Interviewer: The target is the 23S rRNA methyltransferase RlmH from Eubacteriales: MTYHIYCNQKSIRTHYAEAIAEFTKRLSAYCSTQLHCADNLSEFYLEYKANHALLWIQSGPSSYTSEEFASFINALQQQGSSTVHILIGYSTDELNALYEQLGYDTSVTFLSLTSFQLSTETIGLMCYEQLYRAYTILQGKTYHK

The starting antibody Fv is: VH: DVQLQESGPSLVKPSQTLSLTCSVTGDSVASGSWSWIRKFPGNRLEYMGYVNYKGKANYNPSLKSRISITRDTSKNQYYLDLNSVTTEDTATYYCANMFLEYWGQGTLVTVSA VL: DIVLTQSPATLSVTPGNSVSLSCRASQSIQIVLHWYQQKSHESPRLLIKFAYTLQSGIPSRFSGSGSGTDFTLSINSVETEDFGMYFCQQRKKSPLTFGGGTKLEIK

The predicted pose of the binder on its target:
């Protein structure tokens, strides 16, 4: 499994980058991750293919528990998906442009990690932690609080 | 300010072709995607179809044998042609961008002998 | 085709009170549901896109909620300018379809 995480920021602050690097190291036992920091989706359009999974991180009441998210990740693997794109902090205008560019039949999964309004880089870090937690759940390992 | 304006006949005879023009100002027809919607008597809305920024059209399957949506980027206009109309095609016709953020004022077209 | 069922067909309210309008989809459309307002003799106006996102220029008394098959448009403290027709639309699957509408009228 390869995860491309896209944050709608030109860069992230050092302490966020260091925390993400730690999770990237831990995640390397299970999957490959790559962080893309840009105020546009140009890199996404270069990397995306129609058989890849596409997750849109949204605001709102829709949420998984950590175990539901682990089940979702497992389902992607069982379906044979090899690459997942996770889009964080992009606007609904950019979502409309994505549908126009890729086609309206593009399968987009919408996910809310929290009902709080948080910075894009904080949501990015949460995404990395939740990915790591999902893999420890699937492997039957304990991830201490 | 994006503005859309429908123009065309208000009365069409059965079996004829209904032809409407949408004039766009404040944006380029060439760089966007543009749609037609109609509202029947009784407040039922129907999405008819669109033409995308590459000039490719997509139509509601219920209309696909009768509908054509085209554009003229040099005039900054796009068009609706609906063939073989019946009285059931009597409706108010709207042009709008693909995402229905900007709407024309609407034009009532009556199909009557 | 995905059928959108709006209820109630007509809703009478005294200005200043709050209301909720329902839209139910015949199958899951996730959050790909949009809300429109149409006043008498006017064109439709986009209020909310993707179930929750307020369109630029729309007053904050409007809000949306729901996902999957059940959606709600809420108007907090209805104003006299809010009376008219309200339509939901799904854009998840072609053909794009509208609900039958809810008429919001003065009590």
């Amino acid at each position: 499994m390869t995860y491309h995480i896209y944050c709608n920021q030109k860069s992230i602050r050092t302490h966020y980058a260091e925390a993400i690097a730690e999770f990237t190291k831990r995640l390397s036992a299970y999957c490959s991750t790559q962080l893309h920091c840009a105020d546009n989706l140009s890199e996404f359009y270069l990397e995306y293919k129609a058989n890849h999974a596409l997750l849109w991180i949204q605001s709102g009441p829709s949420s998984y528990t950590s175990e539901e998210f682990a089940s979702f990740i497992n389902a992607l693997q069982q379906q044979g998906s090899s690459t997942v794109h996770i889009l964080i902090g992009y606007s609904t205008d950019e979502l409309n442009a994505l549908y126009e560019q890729l086609g309206y039949d593009t399968s987009v999964t919408f996910l809310s990690l929290t009902s709080f309004q948080l910075s894009t880089e904080t949501i990015g870090l949460m995404c990395y932690e939740q990915l790591y937690r999902a893999y420890t759940i699937l492997q039957g390992k304990t991830y201490h609080k | 300010d994006v503005q859309l304006q429908e123009s065309g006949p208000s009365l069409v005879k059965p079996s004829q072709t209904l032809s409407l023009t949408c004039s766009v100002t404040g944006d380029s027809v060439a760089s966007g995607s543009w749609s037609w919607i109609r509202k029947f008597p009784g407040n039922r809305l129907e999405y008819m179809g669109y033409v995308n920024y590459k000039g490719k059209a997509n139509y509601n399957p219920s209309l696909k044998s009768r509908i054509s949506i085209t554009r003229d980027t040099s005039k900054n206009q796009y068009y609706l042609d609906l063939n073989s109309v019946t009285t059931e095609d009597t409706a108010t016709y709207y042009c709008a961008n693909m995402f229905l953020e900007y709407w024309g004022q609407g034009t009532l077209v009556t199909v009557s002998a | 085709d995905i059928v959108l069922t709006q209820s109630p067909a007509t809703l009478s309210v005294t200005p200043g009170n709050s209301v909720s309008l329902s839209c139910r989809a015949s199958q899951s459309i996730q959050i790909v549901l949009h809300w429109y307002q149409q006043k008498s003799h006017e064109s439709p106006r986009l209020l909310i896109k993707f179930a929750y996102t307020l369109q630029s220029g729309i007053p904050s008394r409007f809000s949306g909620s729901g996902s999957g098959t059940d959606f709600t448009l809420s108007i907090n403290s209805v104003e006299t300018e809010d009376f008219g027709m309200y339509f939901c639309q799904q854009r998840k699957k072609s053909p794009l379809t509208f609900g039958g509408g809810t008429k919001l009228e003065i009590k």

Where do they meet?

Designer: On the target's helical stretch from Thr92 to Gln101, its loop residues Gln58, Ser59 and Tyr104, and Phe110 on a strand. Numbering runs sequentially along each chain, and antibody residues always carry VH or VL. Every structure and binding effect here is predicted, not measured.

Interviewer: The first step is VH tyrosine 53 to phenylalanine, in CDR-H2. The tyrosine rests against Glu100. What happens?

Designer: The modelled interaction gets stronger, so this becomes the incumbent, the design that new mutations build on. The ring keeps Glu100 and also reaches Gln101, suggesting the hydroxyl is dispensable.

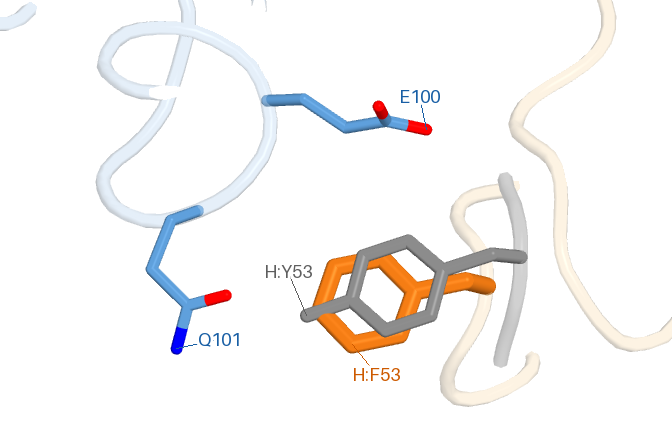
VH tyrosine 53 to phenylalanine beside Glu100 and Gln101, with the old side chain gray, the new one orange and target residues blue. The close-ups each come from a single predicted structure, whose polar contacts are dashed; a bond that most other predictions lack is treated as absent in the text.

Interviewer: Next, in CDR-L2, come VL phenylalanine 50 to leucine and VL tyrosine 52 to isoleucine. The phenylalanine lies across Thr92, Leu95, Asn96 and Tyr99, while the tyrosine hydrogen-bonds to Ser59's backbone.

Designer: The modelled interaction gets much weaker, with no reliable placement for the antibody, and the incumbent stays. Losing a broad ring against the helix may be responsible, but the mutations can't be separated.

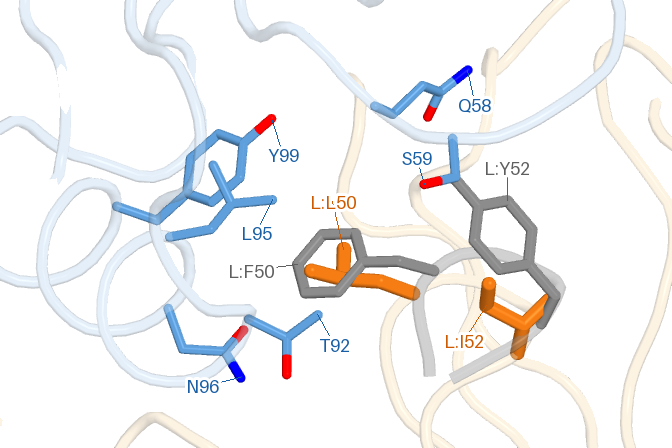
VL phenylalanine 50 to leucine and tyrosine 52 to isoleucine, with Gln58, Ser59, Thr92, Leu95, Asn96 and Tyr99.

Interviewer: What about VH phenylalanine 53 to histidine, VH phenylalanine 99 to serine and VL isoleucine 31 to histidine? The first touches Glu100 and Gln101; the second, in CDR-H3, Asn96, Tyr99 and Glu100; the third, in CDR-L1, Gln58 and Phe110.

Designer: They leave the modelled interaction far weaker and are discarded. The binding geometry becomes uncertain, perhaps because three nonpolar contact residues turn polar at once.

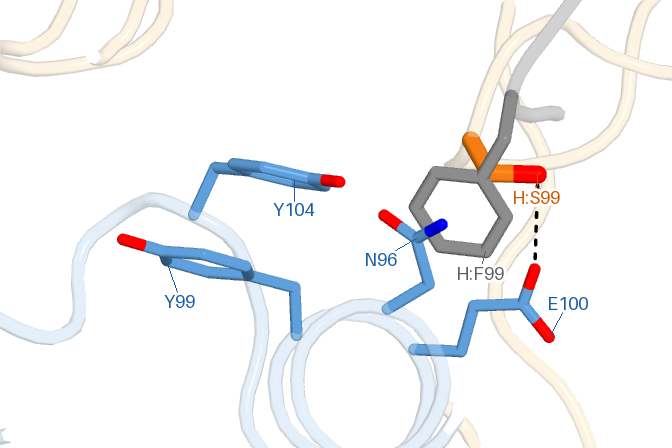
VH phenylalanine 99 to serine, with Asn96, Tyr99, Glu100 and Tyr104.

Interviewer: And VH glycine 32 to arginine, in CDR-H1? The glycine only grazes Glu100.

Designer: That strengthens the modelled interaction and is kept. The arginine also just brushes Glu100, so contacts don't explain the gain, though positive charge near that acid may help.

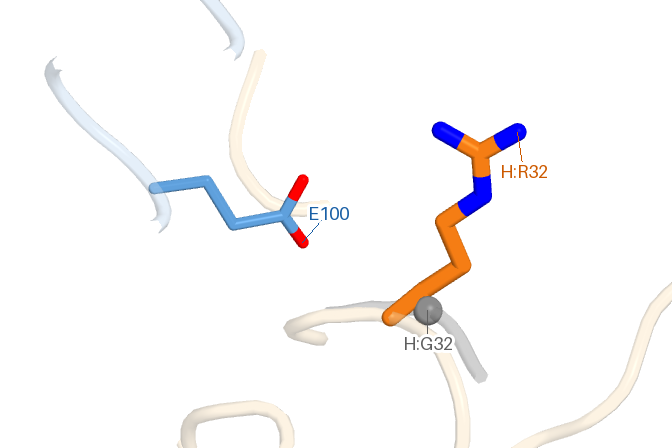
VH glycine 32 to arginine beside Glu100.

Interviewer: Now take VH serine 33 to lysine, VH tyrosine 50 to aspartate and VL lysine 49 to arginine. The serine hydrogen-bonds to Glu100, the tyrosine meets Tyr104, and the framework lysine touches Thr92 and forms a salt bridge with Asp93.

Designer: The modelled interaction gets much weaker, no dependable complex emerges, and all three are dropped. Aspartate replaces an aromatic contact with a charge, and lysine may crowd the serine's spot, but neither is isolated.

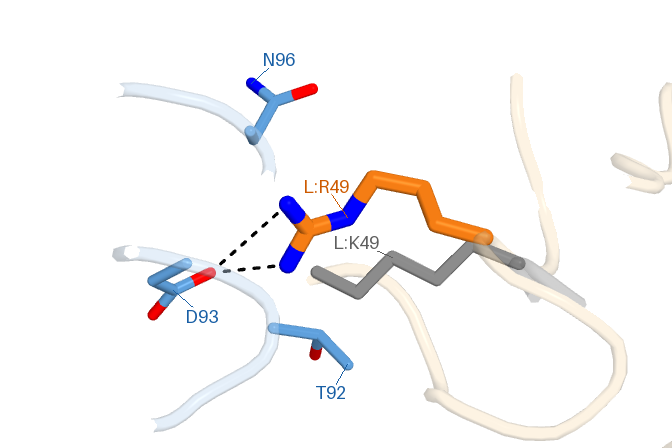
VL lysine 49 to arginine, with Thr92, Asp93 and Asn96.

Interviewer: The next step pairs VH phenylalanine 99 to isoleucine with VL leucine 96 to tyrosine, in CDR-L3. The phenylalanine contacts Asn96, Glu100 and Tyr104, and the leucine contacts Tyr104.

Designer: A stronger modelled interaction makes this the incumbent. Yet the isoleucine holds only Asn96, the tyrosine skims Tyr104, and some VH packing against Glu100 and Gln101 disappears. The contacts don't account for this result, and neither mutation can take sole credit.

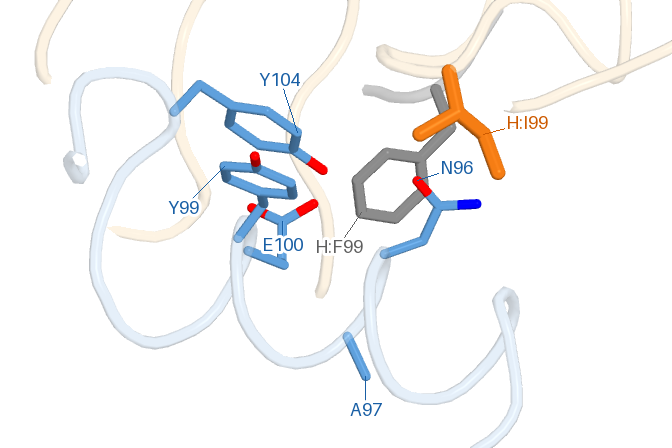
VH phenylalanine 99 to isoleucine, with Asn96, Ala97, Tyr99, Glu100 and Tyr104.

Interviewer: Consider VH tyrosine 50 to tryptophan, VL isoleucine 31 to glutamine and VL tyrosine 52 to serine. They replace, respectively, a light touch on Tyr104, packing against Gln58 and Phe110, and contact with Ser59 that includes a backbone hydrogen bond.

Designer: The modelled interaction weakens sharply, the docking is unresolved, and the incumbent stands. Both combinations that make VL Ile31 polar fare poorly, hinting that Phe110 prefers a nonpolar neighbor. The tryptophan could also be too bulky.

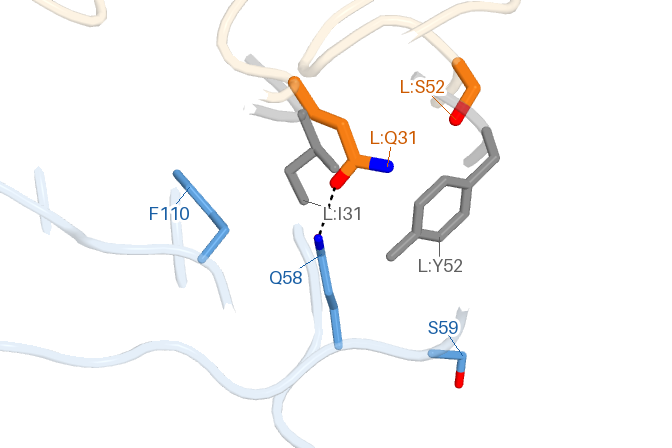
VL isoleucine 31 to glutamine and tyrosine 52 to serine, with Gln58, Ser59 and Phe110.

Interviewer: Then come VH serine 33 to proline and, in CDR-L3, VL arginine 91 to histidine and VL lysine 92 to asparagine. The serine hydrogen-bonds to Glu100, the arginine grazes Asn96, and the lysine hydrogen-bonds to Val108's backbone.

Designer: The modelled interaction gets stronger, and all three carry forward. The proline leans on Glu100, and VH Arg32 now forms a salt bridge with that acid. The histidine sits against Tyr99 and Tyr104 and hydrogen-bonds to Tyr104's backbone, as does VH Tyr50, while VH Tyr47 gains contact with that residue. The asparagine has no lasting partner, VH Phe53 leaves Glu100, and VL Tyr52 loses its hold on Ser59. A fuller enclosure of Tyr104, plus the salt bridge, probably outweighs those losses.

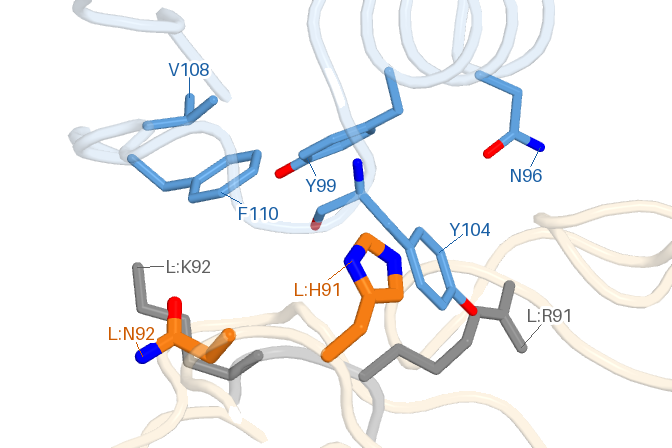
VL arginine 91 to histidine and lysine 92 to asparagine, with Asn96, Tyr99, Tyr104, Val108 and Phe110.

Interviewer: How about VL threonine 53 to serine? That CDR-L2 threonine rests on Thr92.

Designer: The modelled interaction is essentially unchanged, so threonine stays. Serine keeps the contact and adds a hydrogen bond to Thr92, which may merely replace one with water.

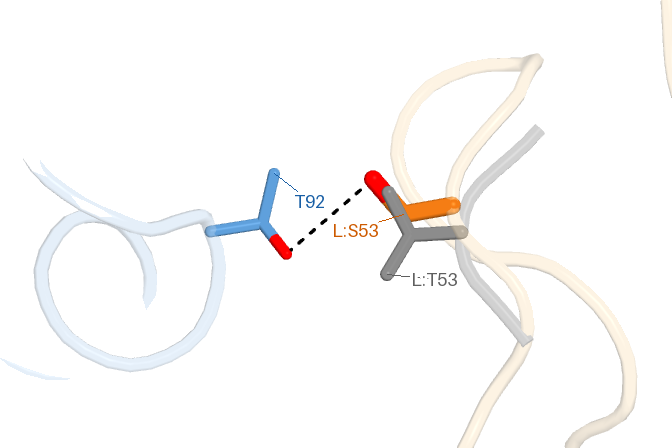
VL threonine 53 to serine beside Thr92.

Interviewer: And VL tyrosine 52 to asparagine, where the ring now only brushes Gln58 and Ser59?

Designer: The modelled interaction holds about level, and the incumbent remains. Asparagine makes no persistent contact, so the ring apparently contributes little in this design.

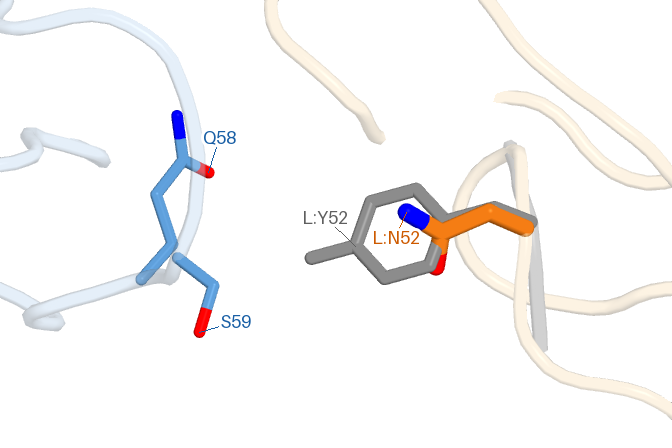
VL tyrosine 52 to asparagine, with Gln58 and Ser59.

Interviewer: What does VH isoleucine 99 to glutamate do? In the incumbent, the isoleucine touches Asn96, Glu100 and Tyr104.

Designer: It makes the modelled interaction much weaker and is rejected. No trustworthy arrangement remains, plausibly because a carboxylate would be partly buried beside the negative Glu100.

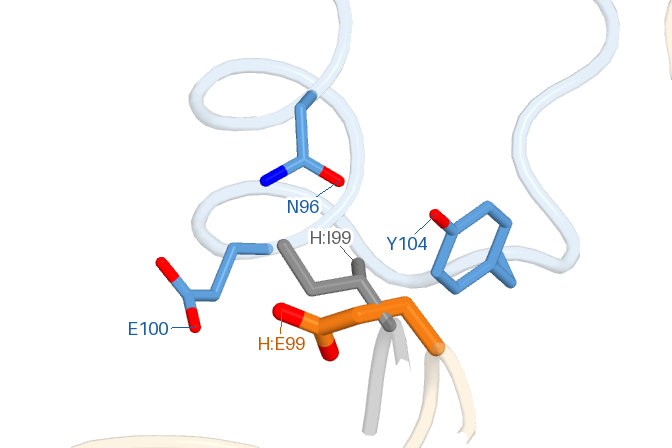
VH isoleucine 99 to glutamate, with Asn96, Glu100 and Tyr104.

Interviewer: Another step combines VH tyrosine 50 to phenylalanine with VL phenylalanine 50 to leucine. The tyrosine lies against Tyr104 and hydrogen-bonds to its backbone; the phenylalanine still covers Thr92, Leu95, Asn96 and Tyr99.

Designer: Far weaker is how the modelled interaction comes out, with the antibody's position unsettled, so neither is kept. One removes a hydrogen-bonding hydroxyl and the other a flat ring. Either loss could matter.

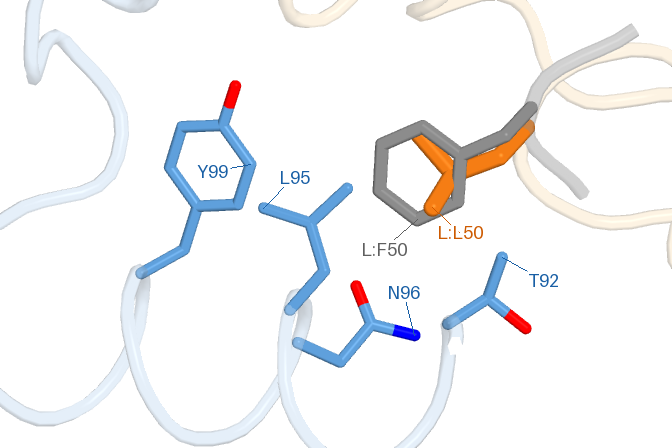
VL phenylalanine 50 to leucine, laid onto the earlier design's pose, with Thr92, Leu95, Asn96 and Tyr99.

Interviewer: What of VL phenylalanine 50 to methionine with VL tyrosine 96 to phenylalanine? The former has those same helix contacts, while the tyrosine touches Tyr104 and Asp105 and hydrogen-bonds to Asp105's backbone.

Designer: The modelled interaction gets much weaker, without a credible pose, and the incumbent holds. Again a ring and a hydroxyl go together. Every replacement of VL Phe50 fares badly, suggesting its ring matters, though it never changes alone.

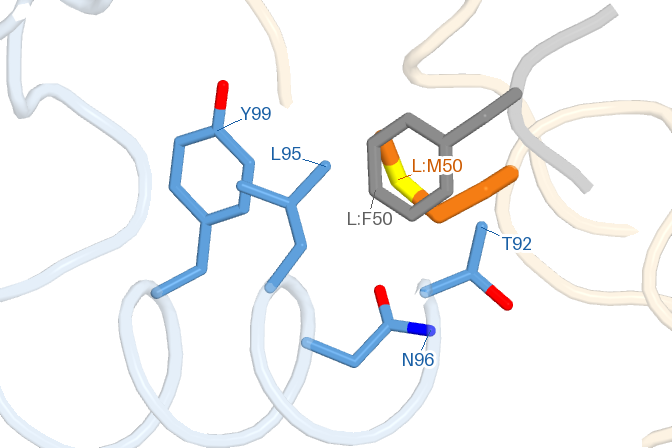
VL phenylalanine 50 to methionine, with Thr92, Leu95, Asn96 and Tyr99.

Interviewer: And VH isoleucine 99 to histidine, at the spot bordered by Asn96, Glu100 and Tyr104?

Designer: The modelled interaction is greatly weakened and the complex poorly defined, so isoleucine stays. This position accommodates phenylalanine and isoleucine, whereas designs with histidine, glutamate or serine do badly. I infer that it needs a nonpolar side chain.

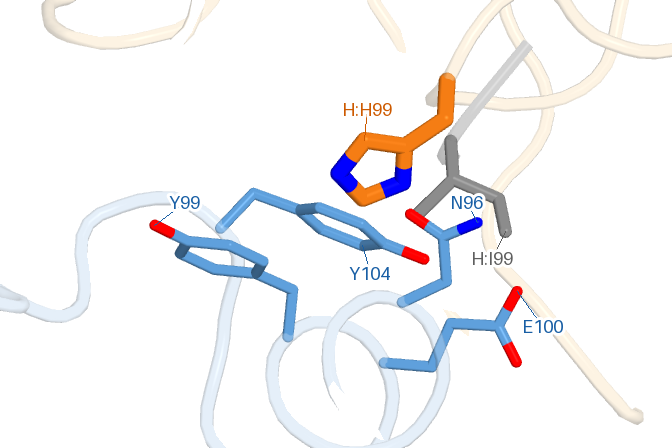
VH isoleucine 99 to histidine, with Asn96, Tyr99, Glu100 and Tyr104.

Interviewer: Which design comes out best overall?

Designer: The one carrying VH Arg32, Pro33, Phe53 and Ile99 with VL His91, Asn92 and Tyr96. Its modelled interaction is far stronger than the starting one, and its interface is confidently predicted: VH: DVQLQESGPSLVKPSQTLSLTCSVTGDSVASRPWSWIRKFPGNRLEYMGYVNFKGKANYNPSLKSRISITRDTSKNQYYLDLNSVTTEDTATYYCANMILEYWGQGTLVTVSA VL: DIVLTQSPATLSVTPGNSVSLSCRASQSIQIVLHWYQQKSHESPRLLIKFAYTLQSGIPSRFSGSGSGTDFTLSINSVETEDFGMYFCQQHNKSPYTFGGGTKLEIK

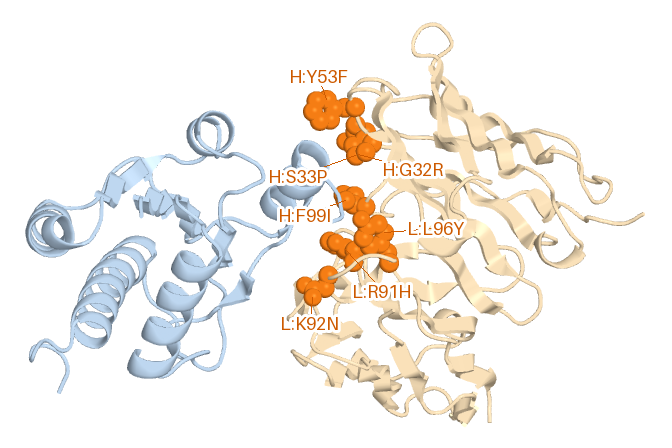
The whole final complex, with the target pale blue, the antibody pale orange and side chains that differ from the start as orange spheres.

Interviewer: So what does this target want from a binder?

Designer: The predictions favor surrounding Tyr104 with rings, including VH Tyr50, VL His91 and VL Tyr96, that also hydrogen-bond to the backbone there and at Asp105. Along the helix, they favor a nonpolar residue at VH 99, phenylalanine at VH 53 and probably an aromatic at VL 50. The acids suit positive partners, VH Arg32 for Glu100 and VL Lys49 for Asp93, while Phe110 seems to suit nonpolar VL Ile31. VL 52 and 53 show some tolerance. Avoid polar or acidic side chains at VH 99, and be wary of removing the VL Phe50 ring or the tyrosine hydroxyls facing the Tyr104 loop, although those changes appear only in combinations.